Engineer: The target is a putative pterin-4-alpha-carbinolamine dehydratase from Actinomycetes, with this sequence: MADPKQTLTPEQIADAGLTGWHQEDETLTARFDTGDFATGLAFVNRVGLSAEAANHHPEILLTYPEVTVTLSSHDVGGVTSRDLALAGTVSAHAEELGVTIAAD

The starting design is an 80-residue minibinder: SHYSVDGLEVEYNVEPPPGPGPFGIKEMILEFVIRFPPDEAFADASPEERKRIAAERMALLEKAKADFLKAIDALLKASQ

The predicted pose of the binder on its target:
Amino acid sequence: MADPKQTLTPEQIADAGLTGWHQEDETLTARFDTGDFATGLAFVNRVGLSAEAANHHPEILLTYPEVTVTLSSHDVGGVTSRDLALAGTVSAHAEELGVTIAAD
Amino acid sequence: SHYSVDGLEVEYNVEPPPGPGPFGIKEMILEFVIRFPPDEAFADASPEERKRIAAERMALLEKAKADFLKAIDALLKASQ
């Protein structure tokens, strides 16, 4: 079981295999091309609901046709297993909605 | 426009593209930002309080979405 308060190294984050997610300083960020406006809003809603269920919360920015999701564990000032778990959930939402995650 | 409840912040911006002339939704400047408070801000909340907070936040998000869509529609109509 990963320690949710342990900051992860860049190597550990890369090893998680989260396609399209990038570490930027103390954050884990991904960009999603939603294609159409209704899909973008549906995606934002699902991400918000999952954040509430996990009690771990991203920043979500919709700049049509793109949604940017940024995760960080502010309590420890870095990326933790909590961020990795939610990133996986967010990617699953994108897949379910046919939303394309931006390539590296 | 700015909305806030239980530490949740929602903001949006709807603007026409630069320059004169008619435009569609693809040319508009559309921003919708959702920012949650730090996780520890609600670490002491009971399960019942967490349920109420989640409901209030989702209701605010839905209101902000509705207002965002109305602003987009109004601007598109004015551009015609």
């Amino acid at each position: 079981m990963a320690d949710p308060k342990q900051t992860l190294t860049p190597e550990q984050i890369a090893d998680a295999g989260l396609t399209g997610w990038h570490q930027e300083d103390e954050t884990l960020t991904a960009r999603f091309d939603t294609g159409d406006f209704a899909t973008g809003l549906a995606f934002v809603n699902r991400v918000g609901l999952s954040a509430e269920a996990a009690n771990h919360h991203p920043e979500i920015l919709l700049t049509y046709p793109e949604v940017t999701v940024t995760l960080s564990s502010h309590d420890v000032g870095g990326v933790t297993s909590r961020d990795l778990a939610l990133a996986g959930t967010v990617s699953a939402h994108a897949e379910e909605l046919g939303v394309t995650i931006a390539a590296d | 426009s700015h909305y806030s409840v239980d530490g949740l912040e929602v903001e949006y911006n709807v603007e026409p593209p630069p320059g004169p002339g008619p435009f569609g939704i693809k040319e508009m400047i559309l921003e919708f930002v959702i920012r949650f408070p730090p996780d520890e801000a609600f670490a002491d909340a009971s399960p019942e309080e967490r349920k109420r907070i989640a409901a209030e936040r989702m209701a605010l998000l839905e209101k902000a979405k509705a207002d965002f869509l109305k602003a987009i529609d109004a601007l598109l109509k004015a551009s015609q």

Where does it sit?

Analyst: A binder strand pairs with the target strand at Ile60 and Leu62. The binder's helix lies along the target helix running from Phe37 to Glu52, and a binder loop meets target His56, His57 and Pro58. All structures and outcomes here are computed predictions, not laboratory measurements.

Engineer: What does changing binder Phe32 to Met do in the pairing strand?

Analyst: Computed binding goes up, and Met32 carries forward. Both residues touch target Leu62 and hydrogen-bond to it through the backbone, so the contacts don't explain the gain.

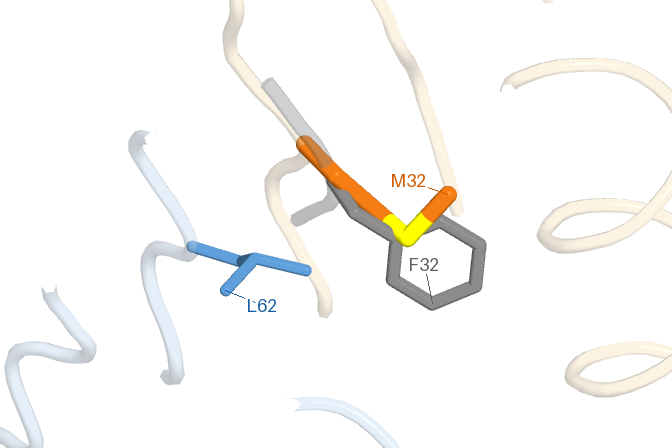
Phe32 to Met beside target Leu62, with the old side chain gray, the new one orange and the target blue. Only one of the repeated predictions is pictured each time, with dashes for its possible hydrogen bonds; the text goes by what most predictions agree on, which may be fewer bonds.

Engineer: And Met58 to Val, in the binder's helix?

Analyst: That mutant comes out behind in the prediction, so Met58 stays. Methionine lies against target Gly48 and Leu49, while valine reaches only Leu49. Its short, branched side chain probably covers this surface less well.

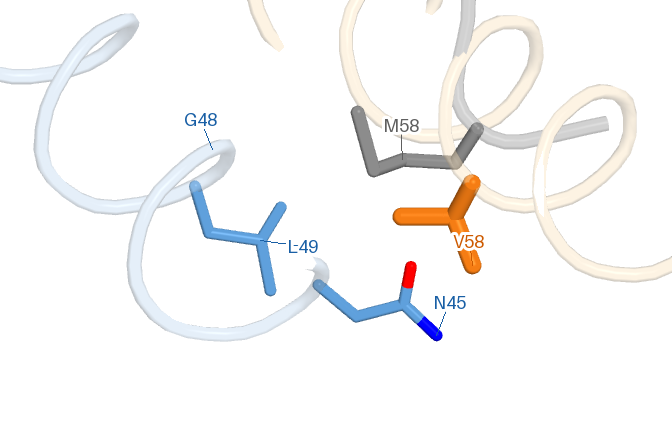
Met58 to Val near target Asn45, Gly48 and Leu49.

Engineer: What about Val33 to Ile, in the strand?

Analyst: It is predicted to be neutral, and Val33 remains. Valine grazes target Glu59, Ile60 and Leu61. The larger isoleucine rests more fully on target Leu61, with no evident benefit.

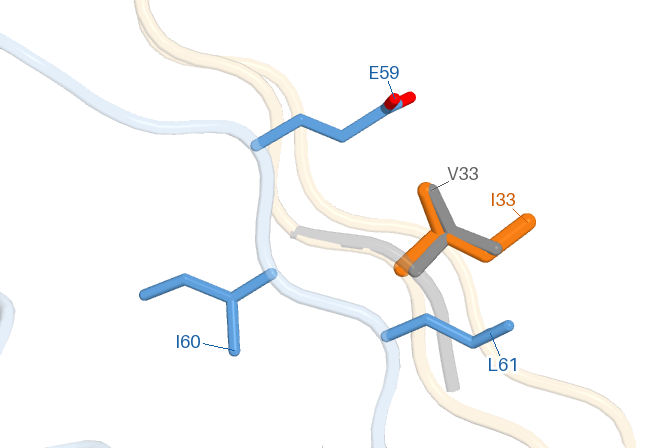
Val33 to Ile alongside target Glu59, Ile60 and Leu61.

Engineer: How do Glu40 to Asn in the loop and Phe68 to Asn in the helix fare together?

Analyst: The pair is computed to be unfavorable and is dropped. Binder position 40 loses a glancing contact with target Asp75, while position 68 still meets target Phe37. A polar amide may suit that ring poorly, but neither change is isolated.

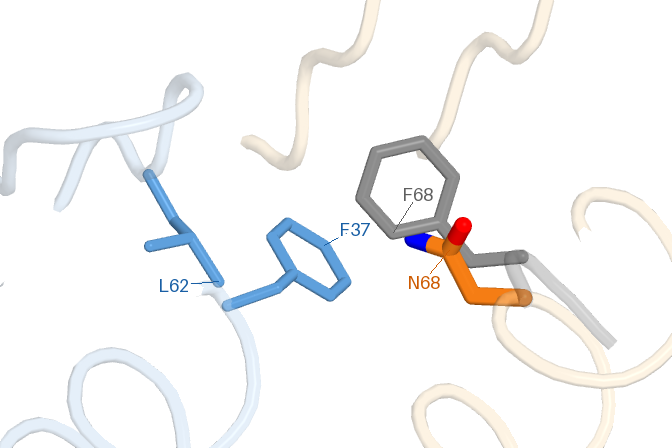
Phe68 to Asn with target Phe37 and Leu62.

Engineer: What about Arg35 to Pro with Phe36 to Arg, where the strand becomes a loop?

Analyst: Computed binding goes down sharply, and neither is kept. Binder Arg35 normally forms a salt bridge with target Glu59, and Phe36 rests on target His57 and Pro58. The mutant cannot be placed reliably, so its contacts are unknown. Proline may distort the strand, and losing the ring could also matter.

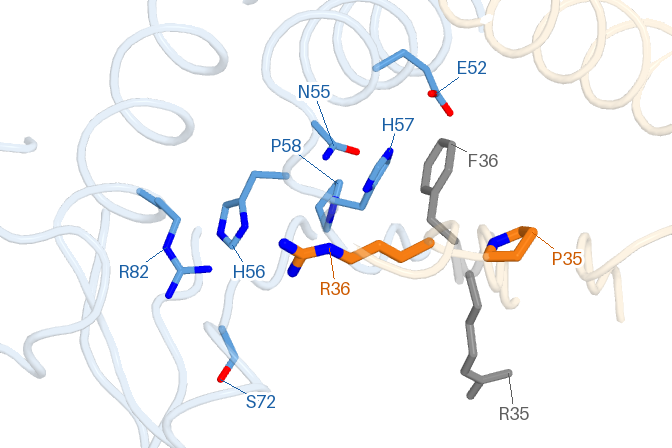
Arg35 to Pro and Phe36 to Arg, overlaid on the earlier design's pose, near target Glu52, His56, His57 and Pro58.

Engineer: And Phe68 to Met on its own?

Analyst: It is predicted to be beneficial and joins Met32 in the best design so far. Methionine keeps the contact with target Phe37, and its flexible, nonpolar chain may fit the ring more comfortably. Elsewhere, binder Lys26 and Met58 gain contacts with target Tyr64 and Asn45, respectively, while binder Ile25 leaves Phe37.

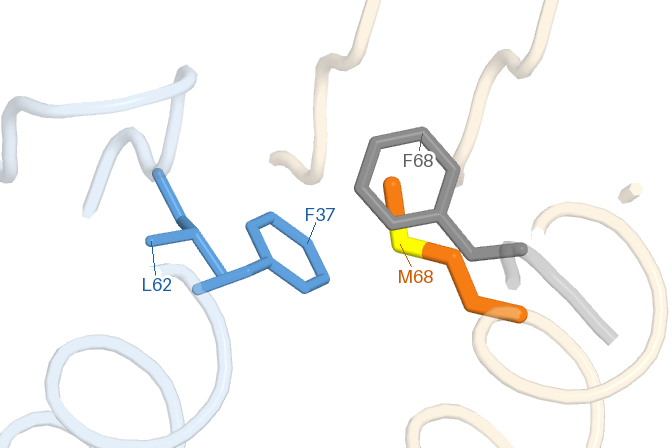
Phe68 to Met with target Phe37 and Leu62.

Engineer: What does Glu62 to Leu do in the helix?

Analyst: The mutant is expected to be a weaker binder, so Glu62 stays. Either side chain only skims target Asn45. Leucine may therefore add a greasy group with little to bury it against.

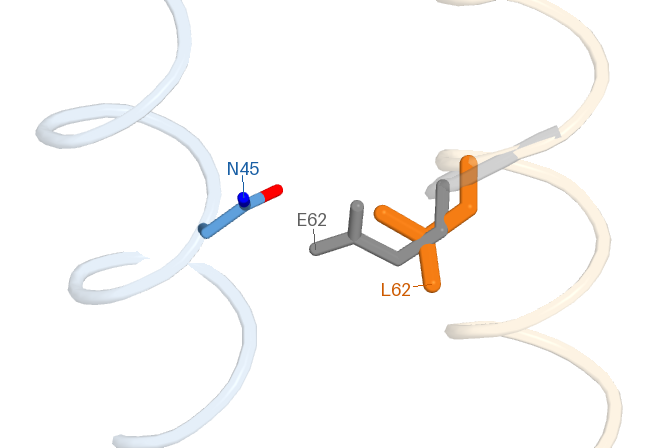
Glu62 to Leu near target Asn45.

Engineer: And Ala54 to Lys, earlier in that helix?

Analyst: It is predicted to be deleterious, and Ala54 remains. Both touch target Glu52, but lysine forms no salt bridge despite its opposite charge. Binder Met58 also loses target Asn45, so the extra bulk may disturb how the helix sits.

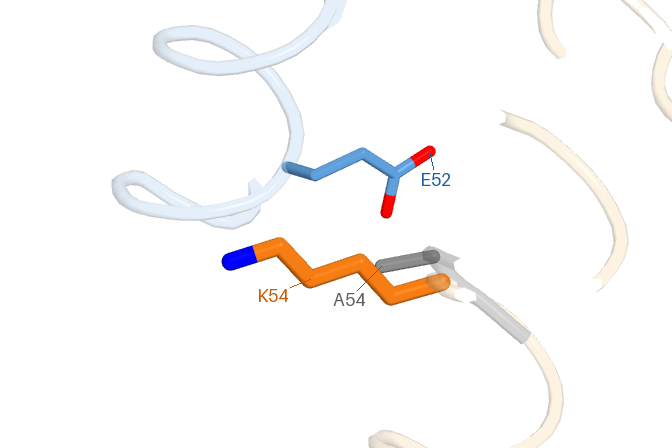
Ala54 to Lys beside target Glu52.

Engineer: How about Ile72 to Val, toward the helix's far end?

Analyst: Computed binding is about unchanged, and Ile72 stays. The shorter valine nearly loses touch with target Phe37, while binder Ile25 regains contact with that ring, perhaps compensating.

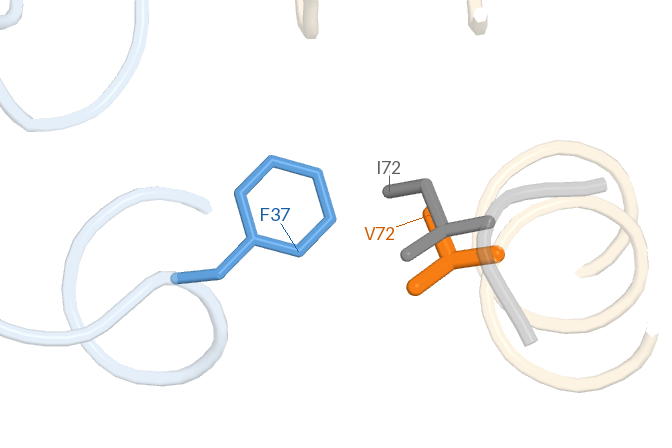
Ile72 to Val beside target Phe37.

Engineer: What happens with Phe36 to Val plus Met58 to Leu?

Analyst: That mutant comes out far behind in the prediction and is set aside. Val36 keeps target His57 but loses Pro58, and Leu58 keeps target Leu49 but loses Asn45 and Gly48. The salt bridge from binder Arg35 to target Glu59 also disappears. Both patches lose packing, so neither change can take the blame alone.

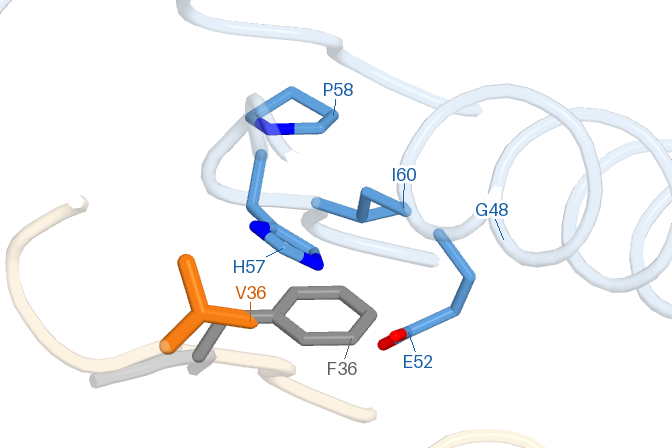
Phe36 to Val among target Gly48, Glu52, His57, Pro58 and Ile60.

Engineer: And Met32 to Trp, back in the strand?

Analyst: It comes out level in the prediction, so Met32 stays. Tryptophan preserves the backbone pairing with target Leu62 and also reaches target Leu41 and Val44. Neighboring binder Glu31 loses its contacts with target Leu61 and Thr63, which may offset the added packing.

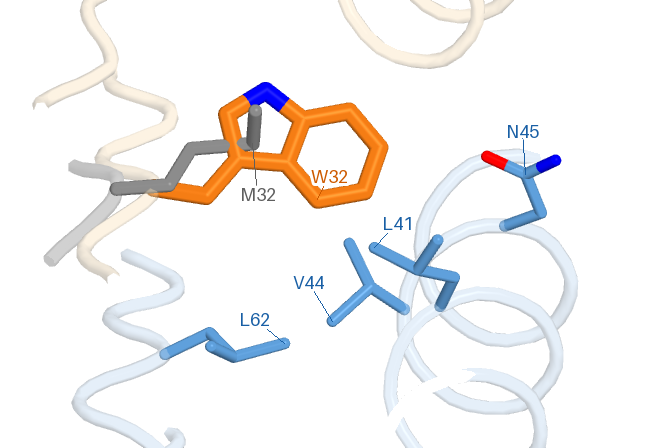
Met32 to Trp among target Leu41, Val44, Asn45 and Leu62.

Engineer: What about Lys26 to Ile, in a loop, with Lys65 to Tyr in the helix?

Analyst: Computed binding goes down, and neither carries forward. Tyr65 keeps the contact with target Leu41, adds Phe37, and hydrogen-bonds to the target backbone at Phe37 and Ala38. However, Ile26 gives up target Tyr64, and binder Leu69 leaves target Leu41. Those losses may outweigh the gains, though the two changes can't be separated.

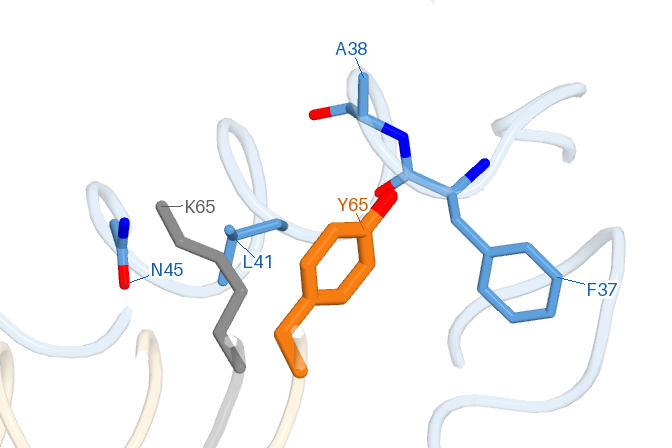
Lys65 to Tyr near target Phe37, Ala38, Leu41 and Asn45.

Engineer: And returning Met32 to Phe while changing Phe36 to Thr?

Analyst: The combination is computed to be strongly unfavorable and is dropped. Phe32 keeps the pairing with target Leu62. Thr36 hydrogen-bonds to the backbone of target His57 but loses Pro58, and binder Asp39 stops bonding to His57. Phe32 already trails methionine in the prediction, and the smaller residue at 36 plausibly adds to the cost.

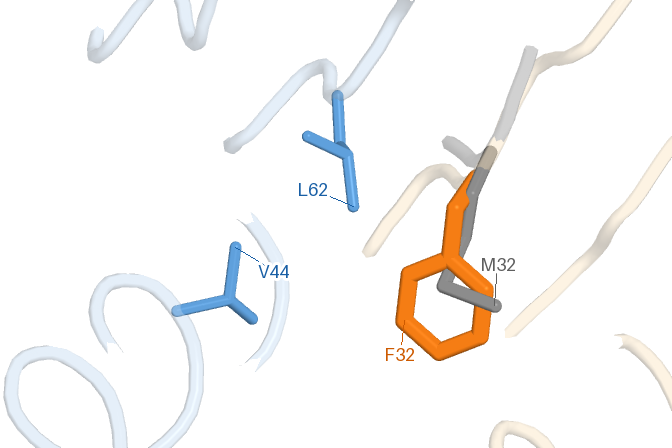
Met32 to Phe with target Val44 and Leu62.

Engineer: What does Lys65 to Gln do?

Analyst: This mutant is expected to be a stronger binder and becomes the best design so far. Glutamine still lies against target Leu41 and adds a hydrogen bond to target Asn45. Amides can both donate and accept hydrogen bonds, so that pairing is a likely reason.

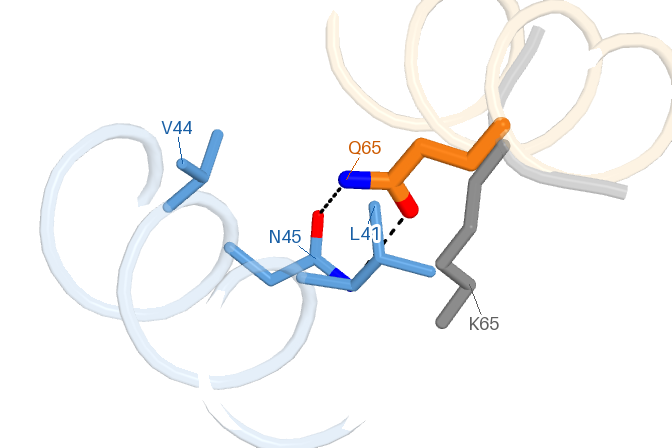
Lys65 to Gln near target Leu41, Val44 and Asn45.

Engineer: How about Phe36 to Tyr with Leu61 to Ile in the binder's helix?

Analyst: The pair comes out ahead in the prediction, and both carry forward. Tyrosine keeps a ring against target His57 and Pro58. Binder Ile61 only brushes target Val44 and Asn45, whereas leucine sits against Val44. Binder Arg57 gains a hydrogen bond to target His57, which may help, but neither change earns the credit alone.

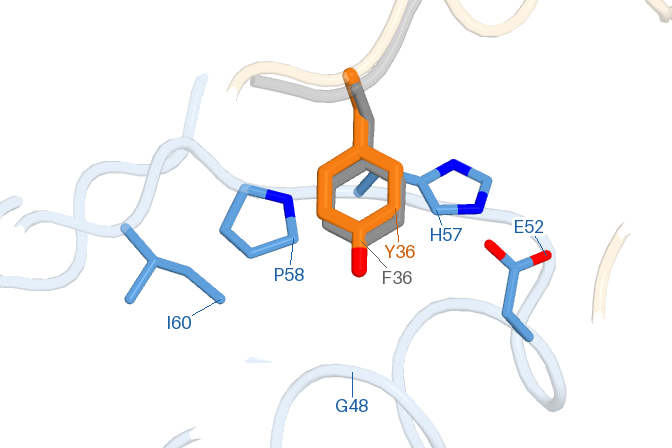
Phe36 to Tyr among target Gly48, Glu52, His57, Pro58 and Ile60.

Engineer: And Lys26 to Arg together with Met58 to Phe?

Analyst: They are predicted to be neutral as a pair, so neither is adopted. Arginine touches target Tyr64 as lysine does. Phenylalanine loses target Gly48 but still spans Asn45 and Leu49, which may be enough.

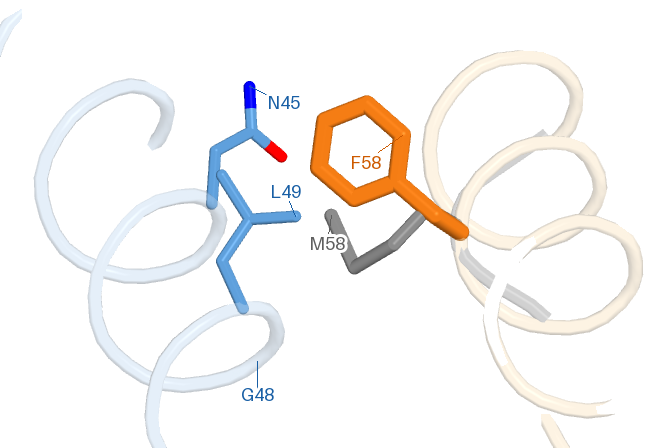
Met58 to Phe near target Asn45, Gly48 and Leu49.

Engineer: What about Glu40 to Arg, in the loop?

Analyst: Computed binding holds about steady, and Glu40 stays. Glutamate hydrogen-bonds to the backbone of target Asp75 but sits near its negative charge. Arginine makes no lasting target contact, so relief from repulsion may cancel the lost bond.

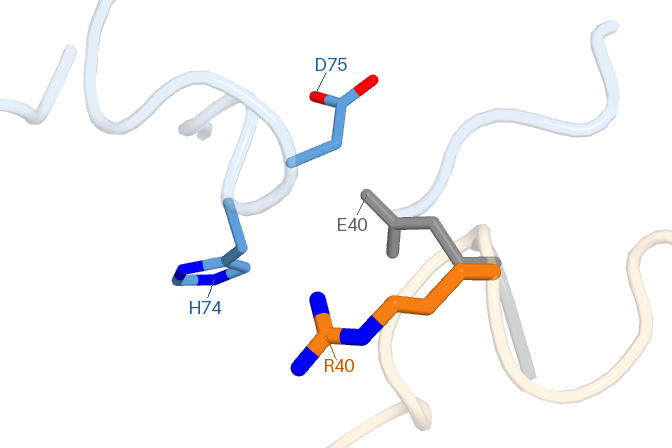
Glu40 to Arg near target His74 and Asp75.

Engineer: Which design is best overall?

Analyst: The one combining Phe32 to Met, Phe36 to Tyr, Leu61 to Ile, Lys65 to Gln and Phe68 to Met. It comes out far ahead of the start in the prediction, with a confidently modelled interface: SHYSVDGLEVEYNVEPPPGPGPFGIKEMILEMVIRYPPDEAFADASPEERKRIAAERMALIEKAQADMLKAIDALLKASQ

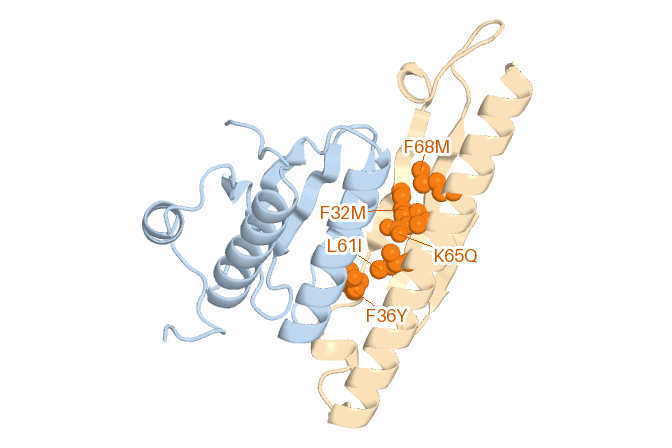
The final complex, with the target pale blue, the binder pale orange and side chains that differ from the start as orange spheres.

Engineer: So what does this target want from a binder?

Analyst: The predictions favor a strand whose positions 32 and 34 pair with the backbone of target Leu62 and Ile60, with methionine or tryptophan at 32 and Arg35 bridging to target Glu59. In the following loop, they favor an aromatic ring at 36 against target His57 and Pro58, with binder Asp39 bonding to target His56 and His57.

Along the binder's helix, they favor small alanine at 54, a long or large nonpolar residue at 58, and glutamine at 65 for target Asn45. Binder Arg57 pairs with target Glu52, while nonpolar Met68, Leu69 and Ile72 gather around target Phe37.

They argue against lysine at binder position 54, valine at 58 and leucine at 62. Every mutant lacking the ring at 36 falls far behind in the prediction, although each also carries a second change.